Designing a minibinder against a DUF2325 domain-containing protein

A phenylalanine on one of the target's helices is the landmark of this site. The same helix carries leucines and charged side chains, and a strand runs nearby. The target is a DUF2325 domain-containing protein, possibly just one domain of it, and the binder has 75 residues. All structures and binding changes here are computational predictions, not observations.

Target sequence: MNVLLLGRKGVVVEEARRRLGLSGVRLYGGSNIDDVRRVFDEAPIDHVVMGAGIDLPARLEIVREIFLRSDTTTVHLKDVASGPEGFLPFVRSVLAGLRGQALDALGASR

Starting binder: MSERRRRLAEEVRELVREARRRGLSDEEQLQKLIRILRRYGVYFVPGNPDPEAARRSRDILKFVLDILLEEMRAQ

The predicted pose of the binder on its target:
């Protein structure tokens, strides 16, 4: 599973990977539409999670670019109310939801 | 284009024009957009992690994004 994380100052992928602690997920990072274009050229991206620190017009341009490139990629915008500290918890929630079809079988063991 | 989509397009354009006139912040604009989308049953709510809901809303959201971006570019 390939997931792109977008934040205003970019995303430190190694730190995010360590803190999320999820196996079977490849994380990509970026901050702008050029990064999105580059990442989508390198790998098929299943899910994109965007922080609220990116300006609204830029966020919307990114979503539109993703929709032009892929019919299957999902895009998730973090809300402002959860603040900057809510980004990785939100990413974790998105990734847990993606496992949701098997979550009942796995979630009870952990 | 359905009458429902025509109405949605009008509301979205008016939101962008209002934001310009009043100098609304990005957060205020997004919240107002979410309220509009909710009235049309469109599942695009920041903070909701459900990917299946995101897929179901893709087509109407793409329609809305086209309108928003066109209006933001118009001076």
């Amino acid at each position: 599973m390939n997931v792109l994380l977008l934040g205003r100052k970019g995303v430190v992928v190694e730190e995010a990977r360590r803190r999320l602690g999820l196996s079977g997920v490849r994380l990509y990072g970026g901050s702008n539409i050029d990064d999105v274009r580059r990442v989508f050229d390198e790998a098929p991206i299943d899910h994109v999670v965007m922080g609220a620190g990116i300006d609204l017009p830029a966020r919307l341009e990114i979503v539109r670019e993703i929709f032009l490139r892929s019919d299957t990629t999902t895009v998730h915008l973090k809300d402002v109310a959860s603040g900057p500290e809510g980004f990785l918890p939100f990413v974790r929630s998105v990734l847990a939801g993606l496992r949701g079809q098997a979550l009942d079988a796995l979630g009870a063991s952990r | 284009m359905s009458e429902r989509r025509r109405r949605l397009a009008e509301e979205v354009r008016e939101l962008v024009r209002e934001a310009r006139r009043r100098g609304l912040s990005d957060e205020e604009q997004l919240q107002k957009l979410i309220r509009i989308l909710r009235r049309y049953g469109v599942y695009f709510v920041p903070g909701n992690p459900d990917p299946e809901a995101a897929r179901r809303s893709r087509d109407i959201l793409k329609f809305v994004l086209d309108i928003l971006l066109e209006e933001m570019r118009a001076q």

The binder's second helix meets target Leu56 and Val80, its third lies against target Leu60 and Phe67, and a loop joins the two. Each trial edits the parent, meaning the best design so far.

1. What happens to affinity when L61I is introduced into the binder's third helix? Predicted affinity rises, and the edit is kept. Leucine and isoleucine both pack against target Phe67, so the contacts do not explain the gain. Branching closer to the backbone may simply fit the ring better.

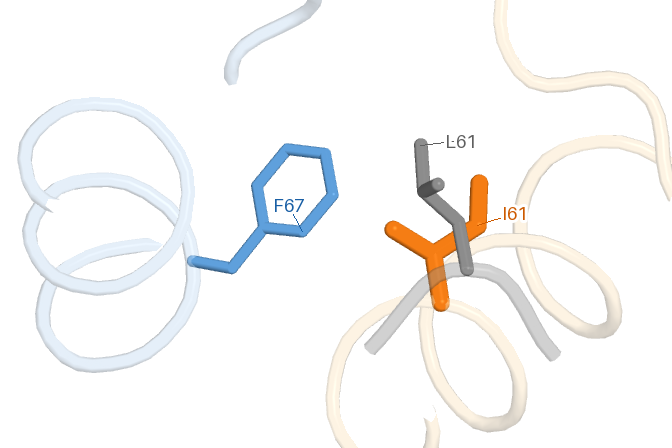
L61I beside target Phe67, with the old side chain gray, the new one orange and target residues blue. Dashes in these pictures mark polar contacts in a single prediction; the text follows the consensus of the predictions, so the two can differ.

2. Is it true that K62W, next along that helix, would leave binding unaffected? No, predicted binding drops sharply, and the edit is discarded. Binder Lys62 rests against target Phe67, whereas the tryptophan variant cannot be placed reliably on the target. A bulky, rigid ring may not fit where a slender, flexible chain does.

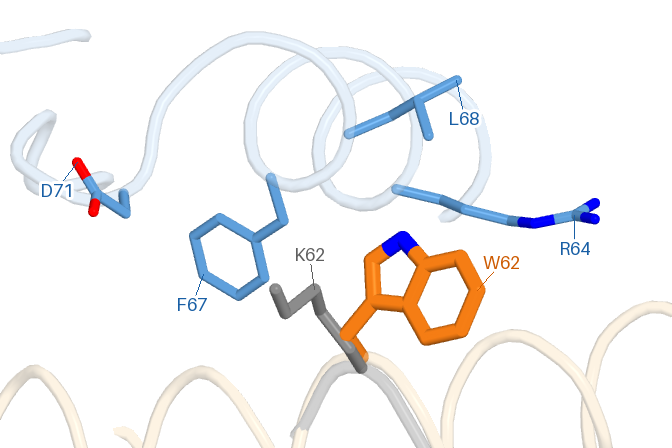
K62W with target Arg64, Phe67, Leu68 and Asp71.

3. Would R73L, near the end of the third helix, be preferred over the parent? No, the parent is predicted to bind better. Binder Arg73 forms a salt bridge with target Glu61. Leucine cannot pair with that charge, which may be why the variant has no dependable pose.

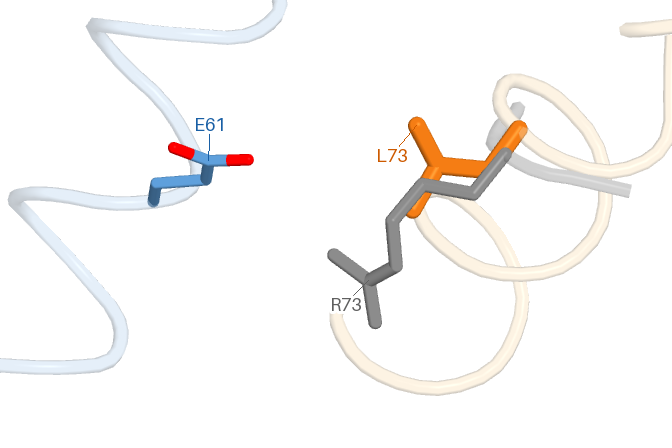
R73L with target Glu61.

4. How does affinity respond to V45P in the binder's loop? Predicted affinity rises greatly, and the edit is carried forward. Valine has no lasting target contact, and proline only grazes target Leu103, but the binder shifts its pose. Direct contact explains little here. Proline restricts the backbone and may set the loop in a more useful shape.

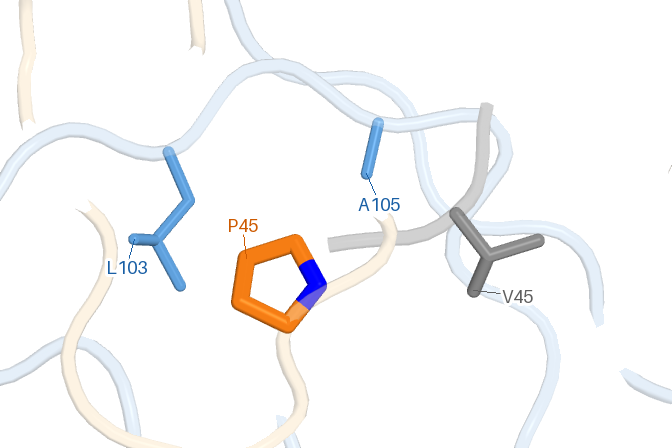
V45P with target Leu103 and Ala105, the old binder superimposed on the new pose.

5. Would E27N, in the second helix, leave binding unchanged? No, predicted binding drops, and Glu27 stays. Both side chains pack against target Val80. The pose moves, and binder Phe44 gains contacts with target Val63 and Leu77, so no lost contact explains the result. Glutamate's charge or greater reach may matter.

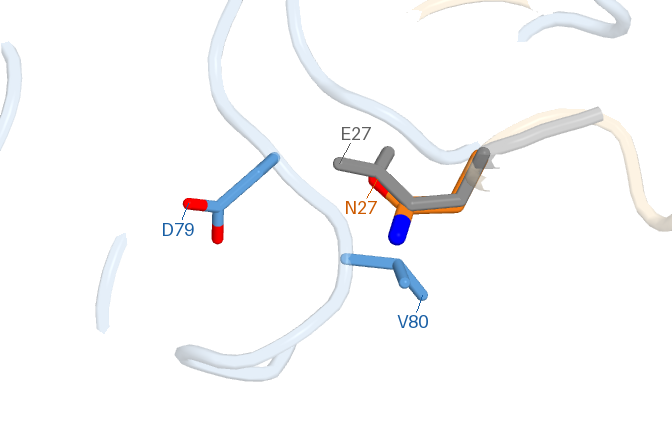
E27N with target Asp79 and Val80.

6. Would the loop variant P46V be preferred over the parent? Yes, it is predicted to bind far better and becomes the parent. Pro46 has no stable contact, while valine packs against target Asp79. The pose shifts again: binder Glu27 gains a salt bridge with target Arg59, Phe44 reaches target Leu60, and Pro45 settles on target Val75. Removing the second of two adjacent prolines may free the loop to lie along the target's strand.

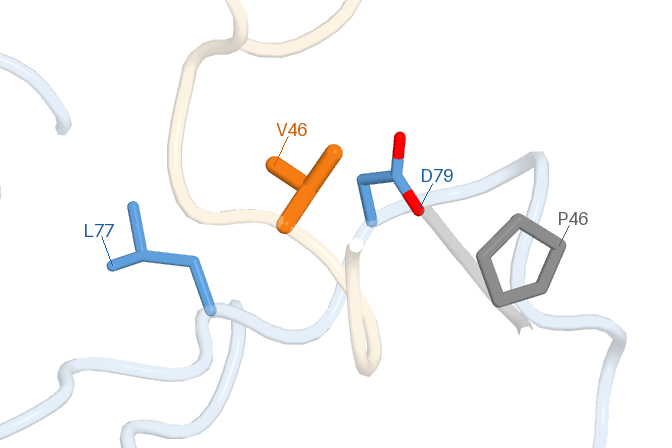
P46V with target Leu77 and Asp79, the old binder superimposed on the new pose.

7. What does Q29V, in the second helix, do to affinity? Predicted affinity falls steeply, so Gln29 remains. Either residue touches target Leu56. Binder Val46 gains contact with target Leu77, but binder Gly47, Asn48 and Arg58 lose hydrogen bonds to target His76, Val94 and Asp71, respectively. Valine, less suited to helices, may disturb how the whole binder sits.

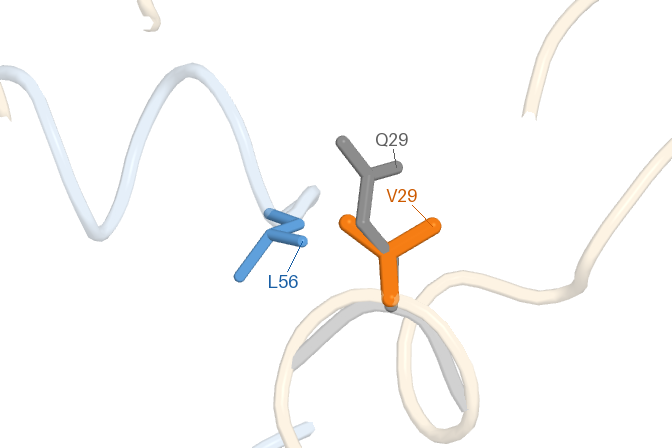
Q29V with target Leu56.

8. Is binding indifferent to L30K, one position further on? No, predicted binding is much weaker, and the edit is dropped. Binder Leu30 makes a hydrophobic contact with target Leu56, while the lysine variant finds no convincing pose. A charge is probably costly against this nonpolar surface.

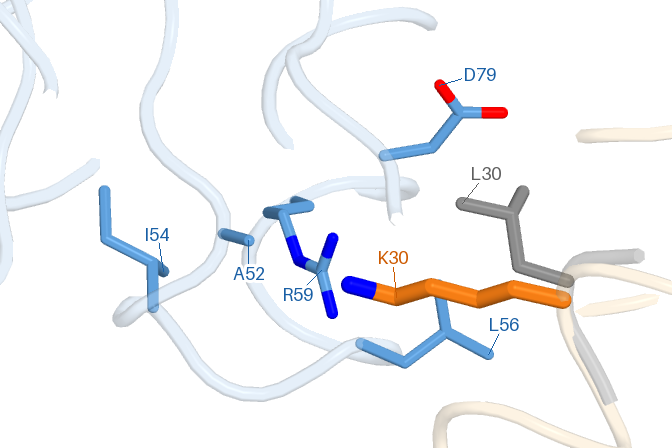
L30K with target Ala52, Ile54, Leu56, Arg59 and Asp79, the variant superimposed on the earlier design's pose.

9. Would P45Y in the loop engage the target better than the parent? No, the parent is predicted to bind far better. Binder Pro45 packs on target Val75 and makes a backbone hydrogen bond with target Leu77. Tyrosine keeps that bond but leans on target His76 instead, and binder Gly47 loses its own backbone bond to Leu77. The loop appears to pair less well with the strand.

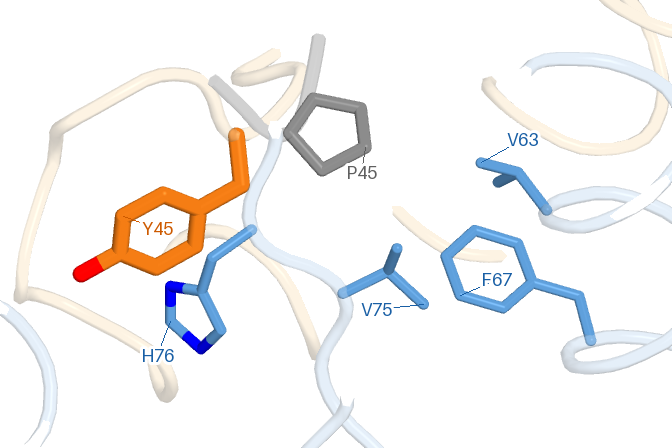
P45Y with target Val63, Phe67, Val75 and His76.

10. What happens to affinity with L69I in the third helix? Predicted affinity falls, and Leu69 is retained. Leucine packs against target Leu60 and Glu61. Isoleucine touches Glu61 and Arg64, giving up the hydrophobic partner, and binder Asn48 loses its bond to target Val94. The swap that helps at position 61 seems to miss the nonpolar patch here.

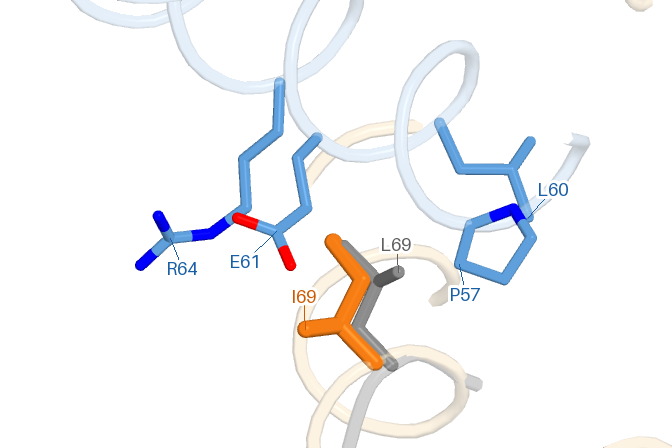
L69I with target Pro57, Leu60, Glu61 and Arg64.

11. Is it true that R58N, earlier in that helix, would make no difference? No, predicted binding drops heavily, and the parent stands. Binder Arg58 packs on target Phe67 and Asp71 and hydrogen-bonds to the backbone of target Ser70, Asp71 and Thr73. Asparagine keeps only the Phe67 contact, probably being too short to reach that loop. The binder also loses its salt bridge to target Arg59 and two hydrogen bonds to the strand.

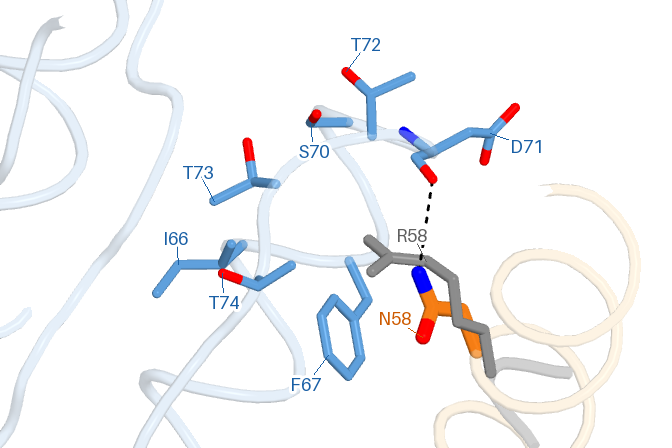
R58N with target Phe67, Ser70, Asp71 and Thr73 among the surrounding residues.

12. Would the loop variant N48H be favored over the parent? No, it is predicted to bind far worse. Binder Asn48 hydrogen-bonds to the backbone of target Val94, while histidine holds no consistent contact. Binder Pro45, Gly47 and Pro51 also lose contacts with target Val75, His76 and Gln101, respectively. The small amide may pin the loop in a way the ring cannot.

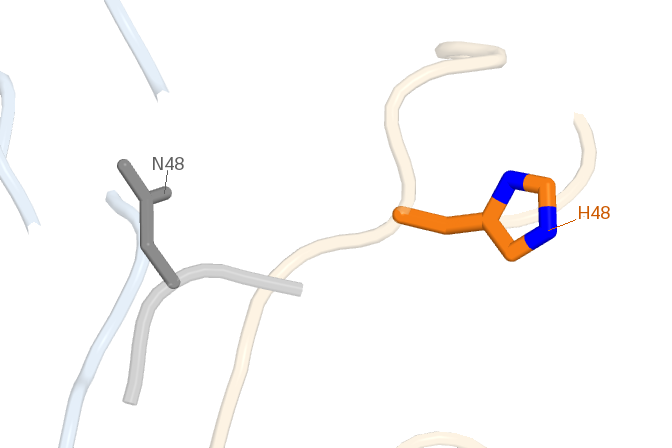
N48H, the old binder superimposed on the new pose, with no target residue near enough to be drawn.

13. How does affinity change with P45A in the loop? Predicted affinity falls sharply, and the edit is not kept. Alanine preserves proline's backbone bond to target Leu77 but loses the packing on target Val75, and binder Asn48 lets go of target Val94. New contacts from binder Leu30 and Phe44 do not compensate. Since small and large replacements both fare badly, size alone is an unlikely cause.

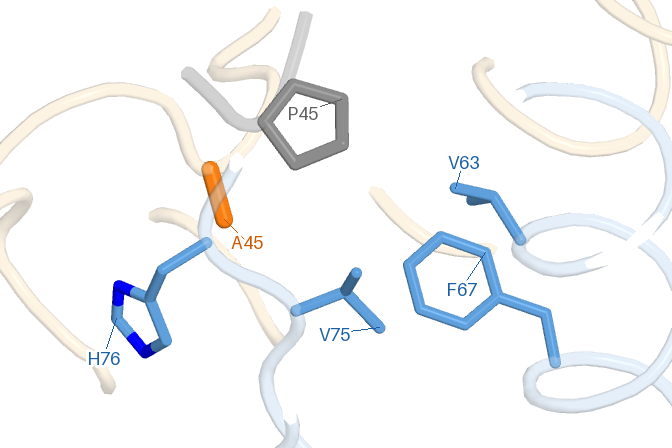
P45A with target Val63, Phe67, Val75 and His76.

14. Would binding be unaffected by E27G in the second helix? No, predicted binding drops, so the parent is unchanged. Binder Glu27 now pairs with target Arg59 and packs on target Val80, and glycine does neither. Together with E27N, this suggests that a long acidic side chain suits the position.

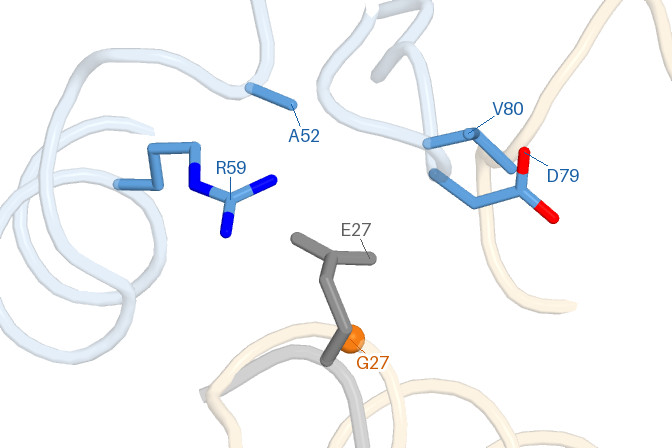
E27G with target Ala52, Arg59, Asp79 and Val80.

15. Would L69N in the third helix be preferred over the parent? No, the parent is predicted to bind much better. Leucine's packing on target Leu60 and Glu61 gives way to glancing contact with Glu61 and Arg64. Binder Leu68 also loses target Leu60, and Asn48 loses target Val94. Both replacements at position 69 miss Leu60, and the polar one costs more, suggesting that hydrophobicity and shape both count.

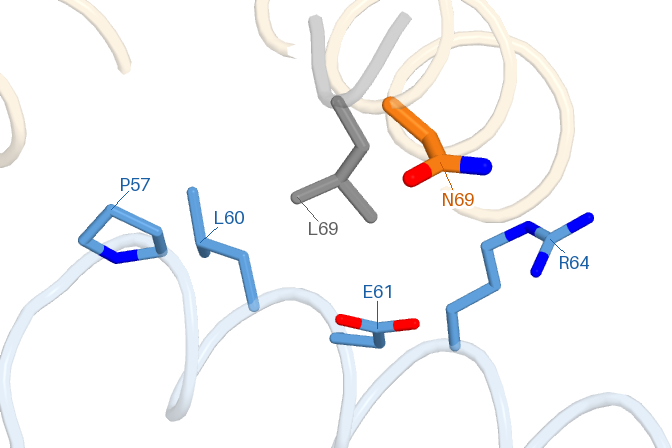
L69N with target Pro57, Leu60, Glu61 and Arg64.

16. What happens to affinity when P45I enters the loop? Predicted affinity falls greatly, and Pro45 stays. Isoleucine keeps the packing on target Val75 and adds His76, but loses the backbone bond to target Leu77. Binder Glu27, Gly47 and Asn48 lose polar contacts too. Covering Val75 is evidently not enough, and proline's hold on loop shape is the explanation that best fits every residue tried here.

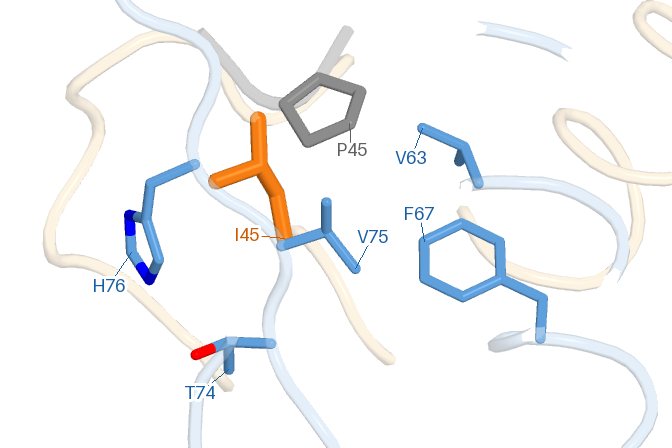
P45I with target Val63, Phe67, Thr74, Val75 and His76.

The best design carries L61I+V45P+P46V. It is predicted to bind far better than the starting binder, with a confidently modelled interface.

Final binder: MSERRRRLAEEVRELVREARRRGLSDEEQLQKLIRILRRYGVYFPVGNPDPEAARRSRDIIKFVLDILLEEMRAQ

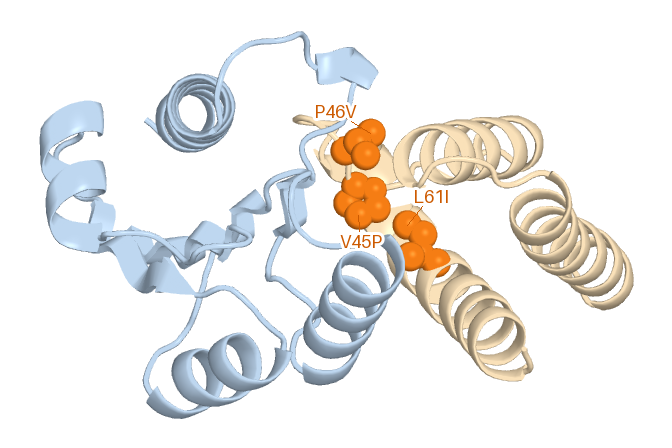
The final complex, with the target pale blue, the binder pale orange and side chains that differ from the start as orange spheres.

The predictions favor a binder whose loop lies along the target strand from Val75 to Leu77. That calls for proline at binder position 45, valine rather than proline at 46, backbone hydrogen bonds from Gly47, and asparagine at 48 to reach target Val94.

On the helices, they favor hydrophobic side chains of particular shapes: Leu30 against target Leu56, Ile61 against target Phe67, and Leu69 against target Leu60. Longer polar residues complete the interface, with binder Gln29 on target Leu56, Lys62 on Phe67, Glu27 paired with Arg59, Arg73 paired with Glu61, and Arg58 bonded to the backbone around Asp71.

They argue against replacing Pro45, putting larger rings at 48 or 62, placing a charge at 30, using isoleucine or a polar residue at 69, and shortening the side chains at 27, 29, 58 or 73.